# Mutating a minibinder against a rhodanese-related sulfurtransferase

The target, from *Romboutsia lituseburensis*: MKFFYDLFKGKKYSDIDGEELKEMIKNDKKLILLDVRSKGEHSSFNIPKSKNIPLGELSLSLDKLKSYKDRNIVVYCASGARSRSGAKILTKNGFENVYNLKGGVYSYKK

The starting binder, a helical design of 92 residues: SPSIAEVGREVAREGAEILRRGSDATPEQLREFQEFFEQAVEDVLRRHPDAGPETLANAVLGRVKDRFEPLMSEEVQDALLELQVRAIAARQ

In silico complex, binder last:
């Protein structure tokens, strides 16, 4: 089997819903919450203790996250589409436990 | 080799065609997309001369998705990423 093919085939993120995220927050105090929306969107409202790195900055900012490569990281945005792209960027760059919040921040908020 | 402005113009033109075929974008939305995409490519490439093609392309795509999220199916996004990576790599 080709080394290149196997390497990329094994790196994937998992989709989670709002209830699963609530359980992860409750059970993992080291969980990283990453908001890839704009700074304005984040300032308006967010999941408490979230880090905000807009999607257009994420690939340029990976060094800021390198200490978290082995932690559970949940990526979210408004609807789940931008955060899917963010999750792909992270998994391609050696982040081990990446999750995408399906339905975005509103699937978490009441 | 092509200038940053030439890369921006070419990628934006081809990107607008990808969006046209892959979405319900109106002619006005396509025009706005093309202008925005061109400026995003130029800005990112000028500001980050030492970054690799995939890093640059992902940064541009991220800006584009922030502005045009409802029009951006996964297929359109993948095509826009591939377009940019090839065009940027050819310049470098």
């Amino acid at each position: 089997m080709k080394f290149f093919y196997d390497l990329f085939k094994g790196k994937k993120y998992s989709d989670i819903d709002g209830e699963e995220l609530k359980e992860m927050i409750k059970n993992d105090k080291k969980l990283i919450l990453l908001d890839v929306r704009s700074k304005g969107e984040h300032s308006s409202f967010n999941i408490p203790k979230s880090k905000n790195i807009p999607l257009g900055e994420l690939s340029l900012s990976l060094d800021k996250l390198k200490s978290y490569k082995d932690r559970n990281i949940v990526v979210y945005c408004a609807s789940g589409a931008r955060s899917r792209s963010g999750a792909k960027i992270l998994t391609k760059n050696g982040f081990e436990n990446v999750y995408n919040l399906k339905g975005g921040v509103y699937s978490y908020k009441k | 080799s092509p200038s940053i402005a030439e890369v921006g113009r070419e990628v934006a033109r081809e990107g607008a065609e990808i969006l046209r075929r892959g979405s319900d974008a109106t002619p006005e939305q396509l025009r706005e997309f093309q202008e925005f995409f061109e400026q995003a490519v130029e800005d990112v490439l000028r500001r980050h001369p030492d970054a690799g093609p995939e890093t640059l392309a992902n940064a541009v795509l991220g800006r584009v998705k922030d502005r045009f999220e409802p029009l951006m199916s996964e297929e359109v996004q993948d095509a826009l990423l591939e377009l940019q990576v090839r065009a940027i790599a050819a310049r470098q």

The site on the target is mostly helical. Leu55, Leu60, Ala81 and Ile89 offer nonpolar surface, with Gly56, Ser59 and Ser85 among them. Arg82, Arg84, Lys88 and Lys92 bring positive charge and Glu41 negative charge, while loops contribute Val36, Ser38 and Ser79.

Every structure here, and every verdict on binding, comes from computation rather than measurement. The starting design, our initial running best, has no reliably predicted position on the target.

## Round 1: Q34D + Q77P

With Q34D + Q77P, the binder is predicted to hold the target more loosely. Binder Gln34, in helix 2, becomes a shorter, acidic residue, and Gln77, in helix 4, becomes a proline, which restricts the backbone and cannot donate a hydrogen bond. Neither design docks convincingly, so contacts cannot explain the drop. We keep the starting sequence.

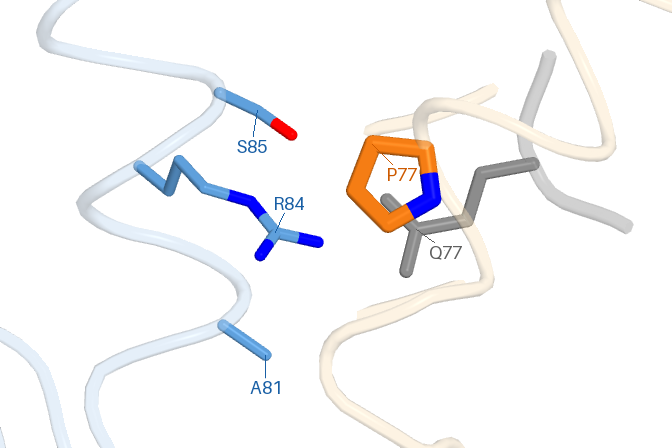
Q77P near target Ala81, Arg84 and Ser85, with the old side chain in gray, the new one in orange and target residues in blue. Dashes in these pictures mark polar contacts in a single prediction; the discussion ignores those that don't recur across predictions.

## Round 2: K65R + D78S

K65R + D78S makes predicted binding weaker. Arginine keeps the positive charge at binder position 65 in helix 3, spreading it over a broader group, while serine removes a negative charge from helix 4. That could be unhelpful against a basic site, but the placement is too uncertain to tell. Both are dropped.

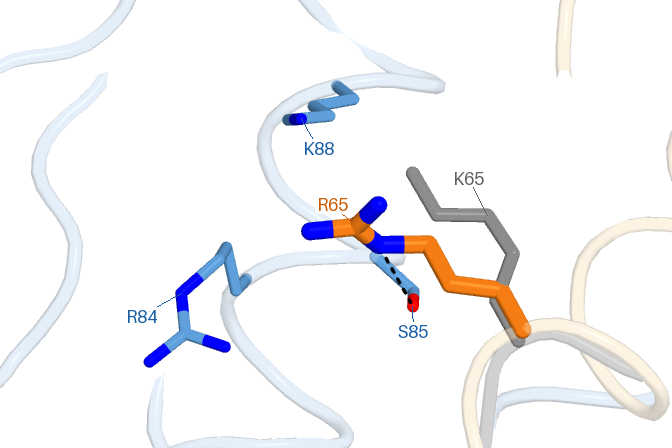
K65R with target Arg84, Ser85 and Lys88, the old binder laid onto the new pose.

## Round 3: F37M + Q84L

When F37M + Q84L is modeled, the complex is destabilized. The binder trades an aromatic ring in helix 2 for a flexible thioether, and a polar amide in helix 4 for a branched hydrocarbon. Either could alter how its own helices pack, though there is no trustworthy interface to inspect. The running best stands.

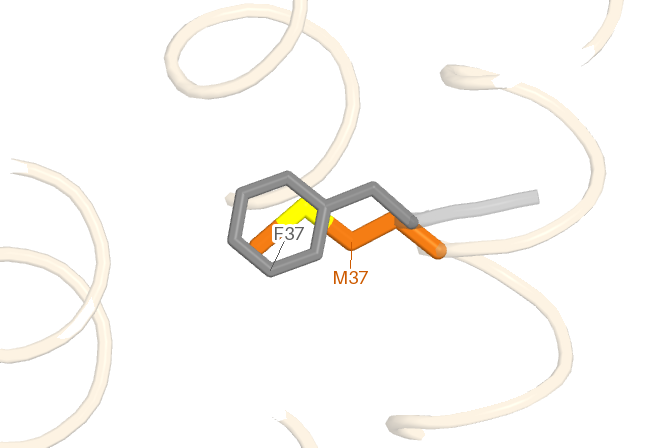
F37M, with no target residue close enough to be drawn.

## Round 4: E69R + E74Q

In this model, E69R + E74Q appears to leave the binder worse at binding the target. One binder glutamate, in helix 3, has its charge reversed, and another, in the following loop, is neutralized. A more positive binder may be a poorer match for the site's arginines and lysines, but that is an inference from charge alone. Both glutamates stay.

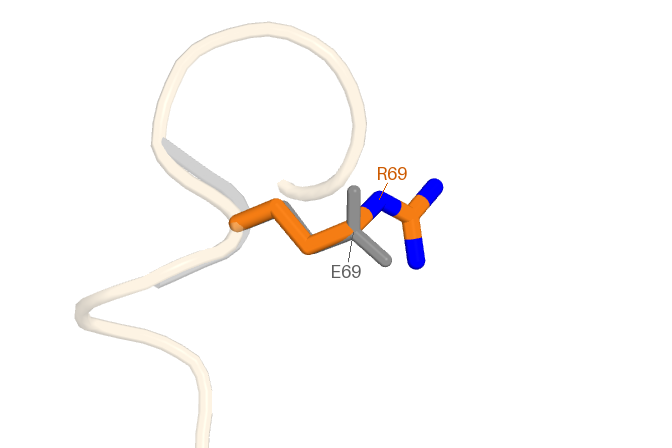
E69R, the old binder laid onto the new pose, with no target residue close enough to be drawn.

## Round 5: T55H + A59S

Grafting T55H + A59S onto the running best loosens its predicted grip. These binder positions lie one turn apart on helix 3, so an imidazole and a hydroxyl arrive on the same face, making it bulkier and more polar. The binder still finds no definite seat, and neither mutation is retained.

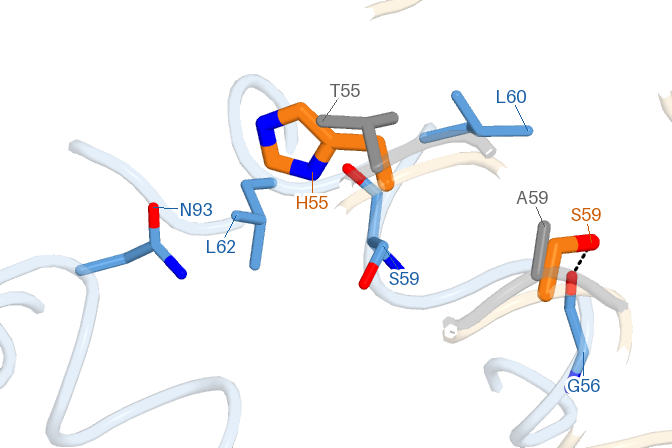
T55H + A59S with target Gly56, Ser59, Leu60, Leu62 and Asn93.

## Round 6: E54D + E69D

Next is E54D + E69D, and the result is a looser predicted binder than the running best. Both helix 3 acids keep their charge but lose a methylene. Aspartate has less reach than glutamate and favors a helix less, either of which might matter, though no dependable contacts tell us so. We discard the pair.

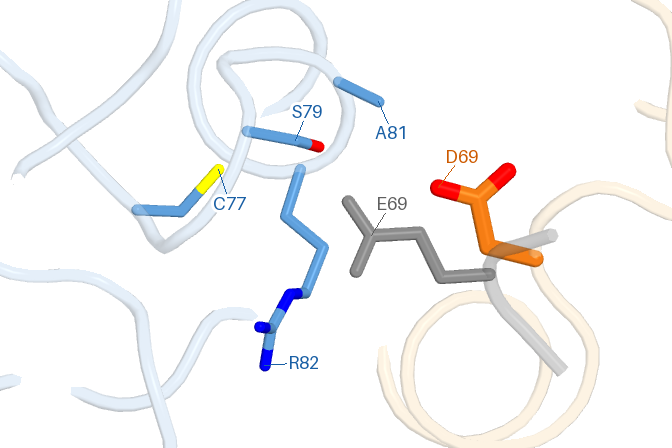
E69D with target Cys77, Ser79, Ala81 and Arg82.

## Round 7: E54W + A59H

Carrying E54W + A59H, the binder is expected to bind more loosely. Two aromatic rings replace an acid and a methyl group in the early part of binder helix 3. Large rings can bury a lot of surface when there is a hollow to receive them, but no clear docking arrangement emerges here. Neither is kept.

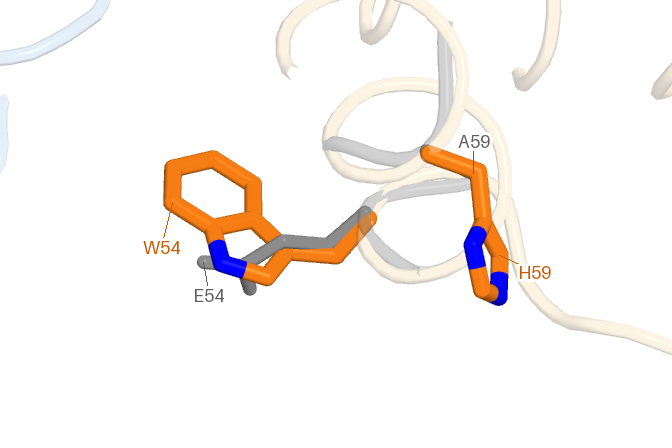
E54W + A59H, the old binder laid onto the new pose, with no target residue close enough to be drawn.

## Round 8: E54R + A59L

E54R + A59L weakens computed binding. The same two binder positions now take a positive charge and a larger aliphatic group, and the orientation remains unresolved. Histidine, serine and leucine at position 59 have each appeared in a losing design, but always with another mutation, so we cannot single out that position. The running best is unchanged.

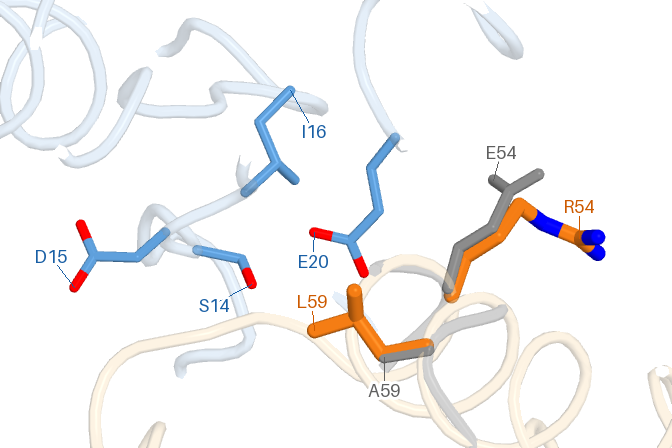
E54R + A59L with target Ser14, Asp15, Ile16 and Glu20, the old binder laid onto the new pose.

## Round 9: E54R + D66I

Modeling E54R + D66I gives a less stable complex. Binder helix 3 loses two acids, one to arginine and one to a β-branched hydrophobe. As in round 4, the shift toward positive charge might suit this site poorly, although the model cannot place the binder well enough to confirm it. Both are set aside.

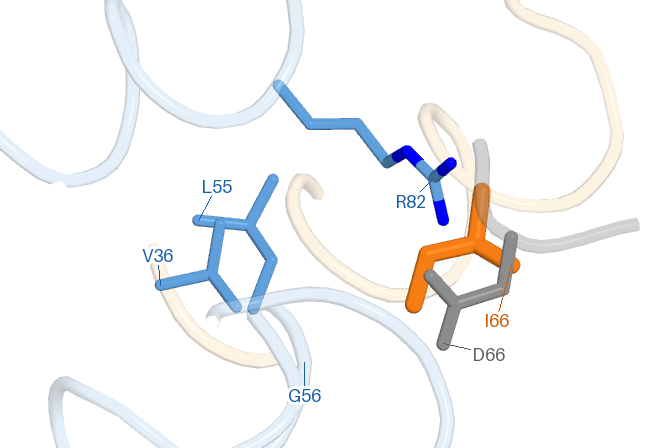
D66I with target Val36, Leu55, Gly56 and Arg82.

## Round 10: N58Q + D78N

In the model, N58Q + D78N seems to leave the binder worse at holding the target. Both mutations are conservative: the amide at binder position 58 in helix 3 gains a methylene, and the acid at 78 in helix 4 becomes an amide of similar shape. With the docking still uncertain, the loss has no structural explanation, and we keep neither.

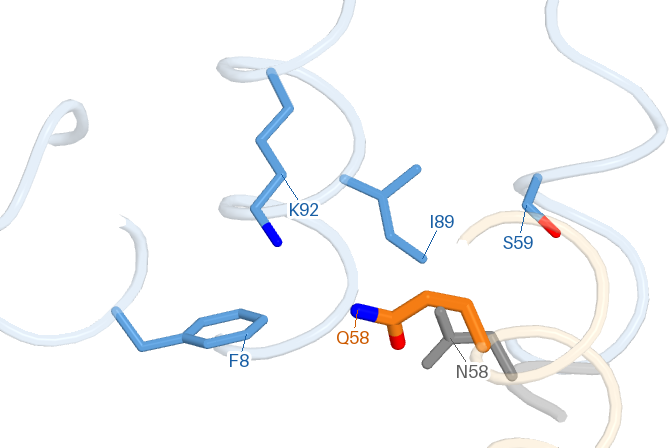
N58Q with target Phe8, Ser59, Ile89 and Lys92.

## Round 11: E54A + D78E

Adding E54A + D78E to the running best slackens its computed grip. Alanine strips the carboxylate from binder position 54, while glutamate extends the one at 78. Every design lacking Glu54 has fared worse, including the one with aspartate, so its length as well as its charge may matter. Partner mutations and unreliable poses make that tentative. The pair is rejected.

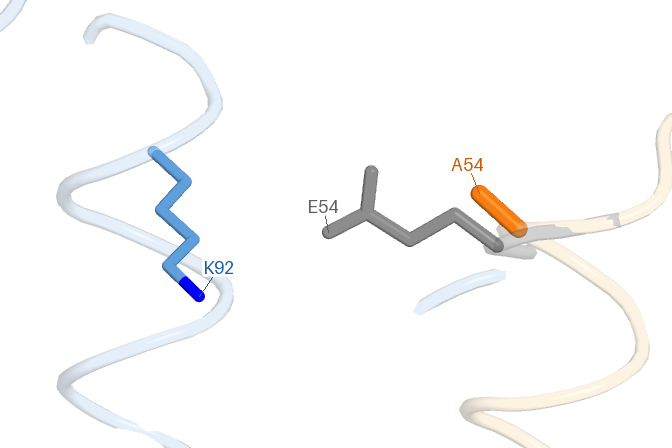
E54A with target Lys92.

## Round 12: T55L + N58W

The pair under evaluation is T55L + N58W, and it yields about as tight a predicted binder as the running best. Two small polar residues on one face of binder helix 3 become large hydrophobic ones, yet the added surface produces no well-defined complex. A tie between two poorly docked designs says little about tolerance at either position. The starting sequence remains.

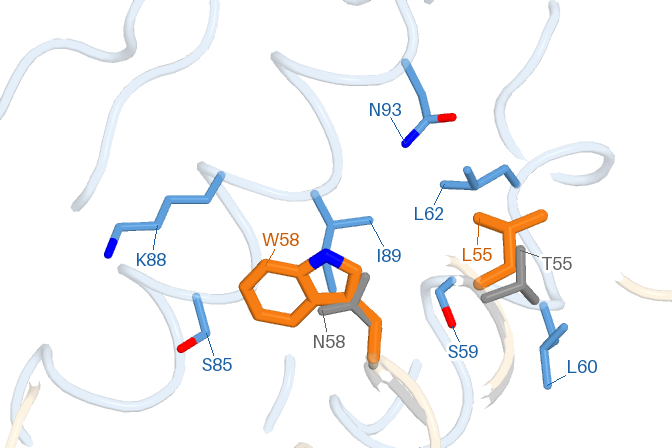
T55L + N58W with target Ser59, Leu60, Leu62, Ser85, Lys88, Ile89 and Asn93.

## Round 13: T55K + G62A

With T55K + G62A, the binder is predicted to attach more loosely. Lysine puts a long, positive side chain at binder position 55, and alanine adds a methyl two turns along helix 3. Alanine usually stabilizes a helix relative to glycine, but it also takes up room. No credible contacts account for the result, and both are dropped.

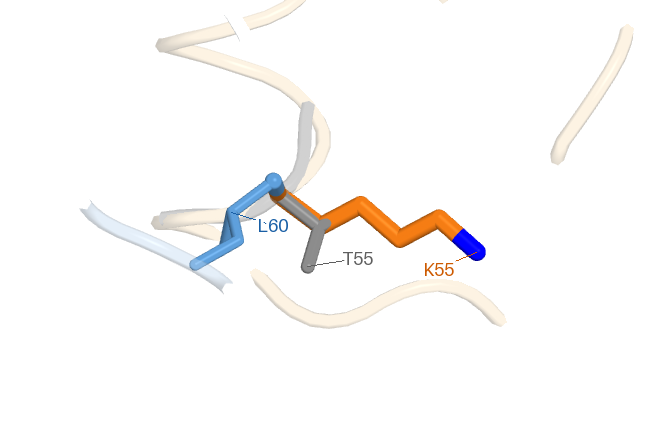
T55K with target Leu60, the old binder laid onto the new pose.

## Round 14: Q34D + K65M

Q34D + K65M makes predicted binding far stronger, and the binder now settles into a defined position. Its Met65, in helix 3, rests against target Leu55, Ala81 and Arg82. Its Asp34, in helix 2, makes no consistent contact with the target.

Methionine is roughly as long and flexible as lysine, but uncharged. It can cover the target's leucine and alanine and lie along Arg82 without bringing a second positive charge close. That would also fit the lack of benefit in round 2, where arginine kept the charge. Met65 is thus the likelier contributor, but neither mutation is tested alone, and Asp34 could act through the binder's fold or overall charge. Both are carried into the new running best.

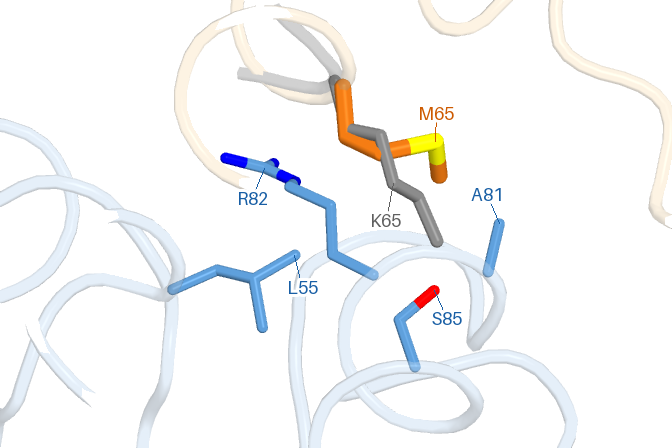
K65M with target Leu55, Ala81, Arg82 and Ser85.

## Round 15: E38Q + Q77P

When E38Q + Q77P is modeled on the new running best, the complex is stabilized. Binder position 38, in helix 2, has no persistent target contact as either acid or amide. In helix 4, Gln77 hydrogen-bonds to target Ser85, whereas Pro77 only grazes it. Elsewhere, binder Glu74 loses its salt bridge to target Arg84, and binder Asp66 comes close to the like-charged target Glu41.

These contact changes look unfavorable and do not explain the gain. Proline near the start of helix 4 might steady the backbone, but we cannot separate its effect from that of E38Q. Q77P also appears in the losing pair of round 1, so its value may depend on the surrounding sequence. Both mutations are carried forward.

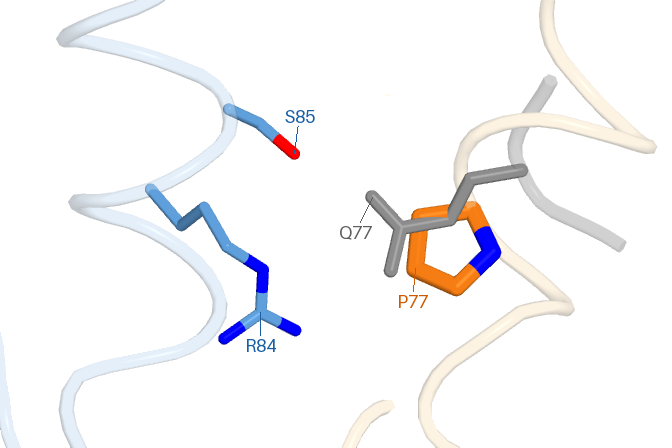
Q77P with target Arg84 and Ser85.

## Round 16: A59L + E74F

In this model, A59L + E74F appears to leave the binder far worse at binding the target. Binder Ala59 already sits against target Leu60, and leucine meets that same residue without finding a new partner. In the binder's loop, Glu74 only brushes target Arg84, and Phe74 keeps no regular target contact at all.

The effects spread along helix 3. Binder Thr55 loses its backbone hydrogen bond to target Ser59, and binder Glu69 gives up its packing against target Ala81, though it gains a salt bridge to Arg82. One reading is that the larger leucine nudges the helix out of place, consistent with the earlier losses when position 59 was enlarged. Phe74 could also contribute, by removing an acid near target Arg84 or disturbing the loop. Neither is kept.

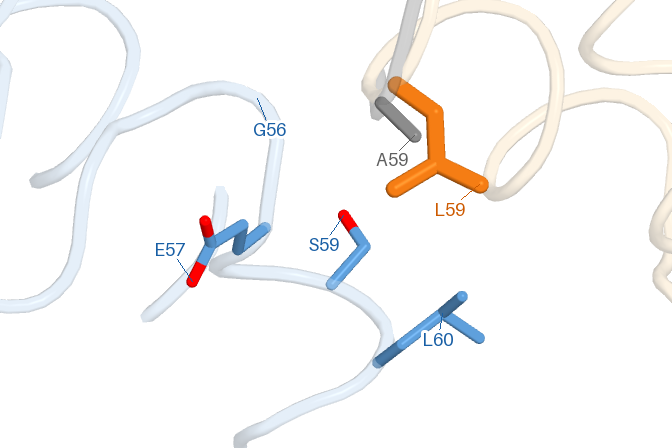
A59L with target Gly56, Glu57, Ser59 and Leu60.

## What this target wants from a binder

The best design overall comes from round 15 and carries Q34D + E38Q + K65M + Q77P. Its predicted binding is far better than the start's, and its interface is modeled with confidence.

Its sequence: SPSIAEVGREVAREGAEILRRGSDATPEQLREFDEFFQQAVEDVLRRHPDAGPETLANAVLGRVMDRFEPLMSEEVPDALLELQVRAIAARQ

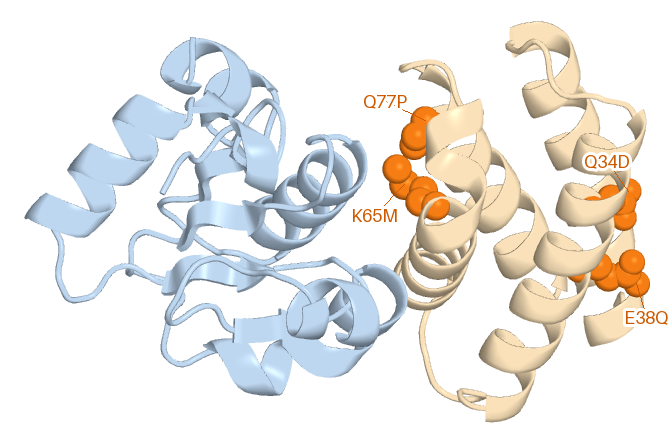
The final complex, with the target in pale blue, the binder in pale orange and side chains that differ from the start as orange spheres.

The predictions favor an interface carried mainly by binder helix 3. Position 65 suits a flexible, uncharged side chain, with methionine lying against target Ala81 and Arg82. Toward the other end, target Leu60 is covered by binder Thr55, Ala59 and the loop residue His48. Binder Thr55 also contacts target Ser59, including through a backbone hydrogen bond, and binder Asn58 leans on target Ile89. Compact residues serve here, and larger ones bring no predicted gain in the pairs tried.

Around this packing, the models favor acids facing the target's basic residues. Binder Glu54 both packs against and forms a salt bridge with target Lys92, binder Asp78 pairs with target Lys88, and binder Asp66 pairs with target Arg82 despite the nearby Glu41. Binder Glu69 hydrogen-bonds to target Ser79 and rests on Ala81. Asp34, Gln38 and Pro77 are worth retaining as members of the successful pairs, although contacts reveal no benefit from them.

The predictions argue against positive charge at binder position 65, extra bulk at 59, and removing, reversing or resizing the interface acids. All of this rests on paired mutations, many in poorly docked designs, so the support is firmer for the final combination than for any single residue.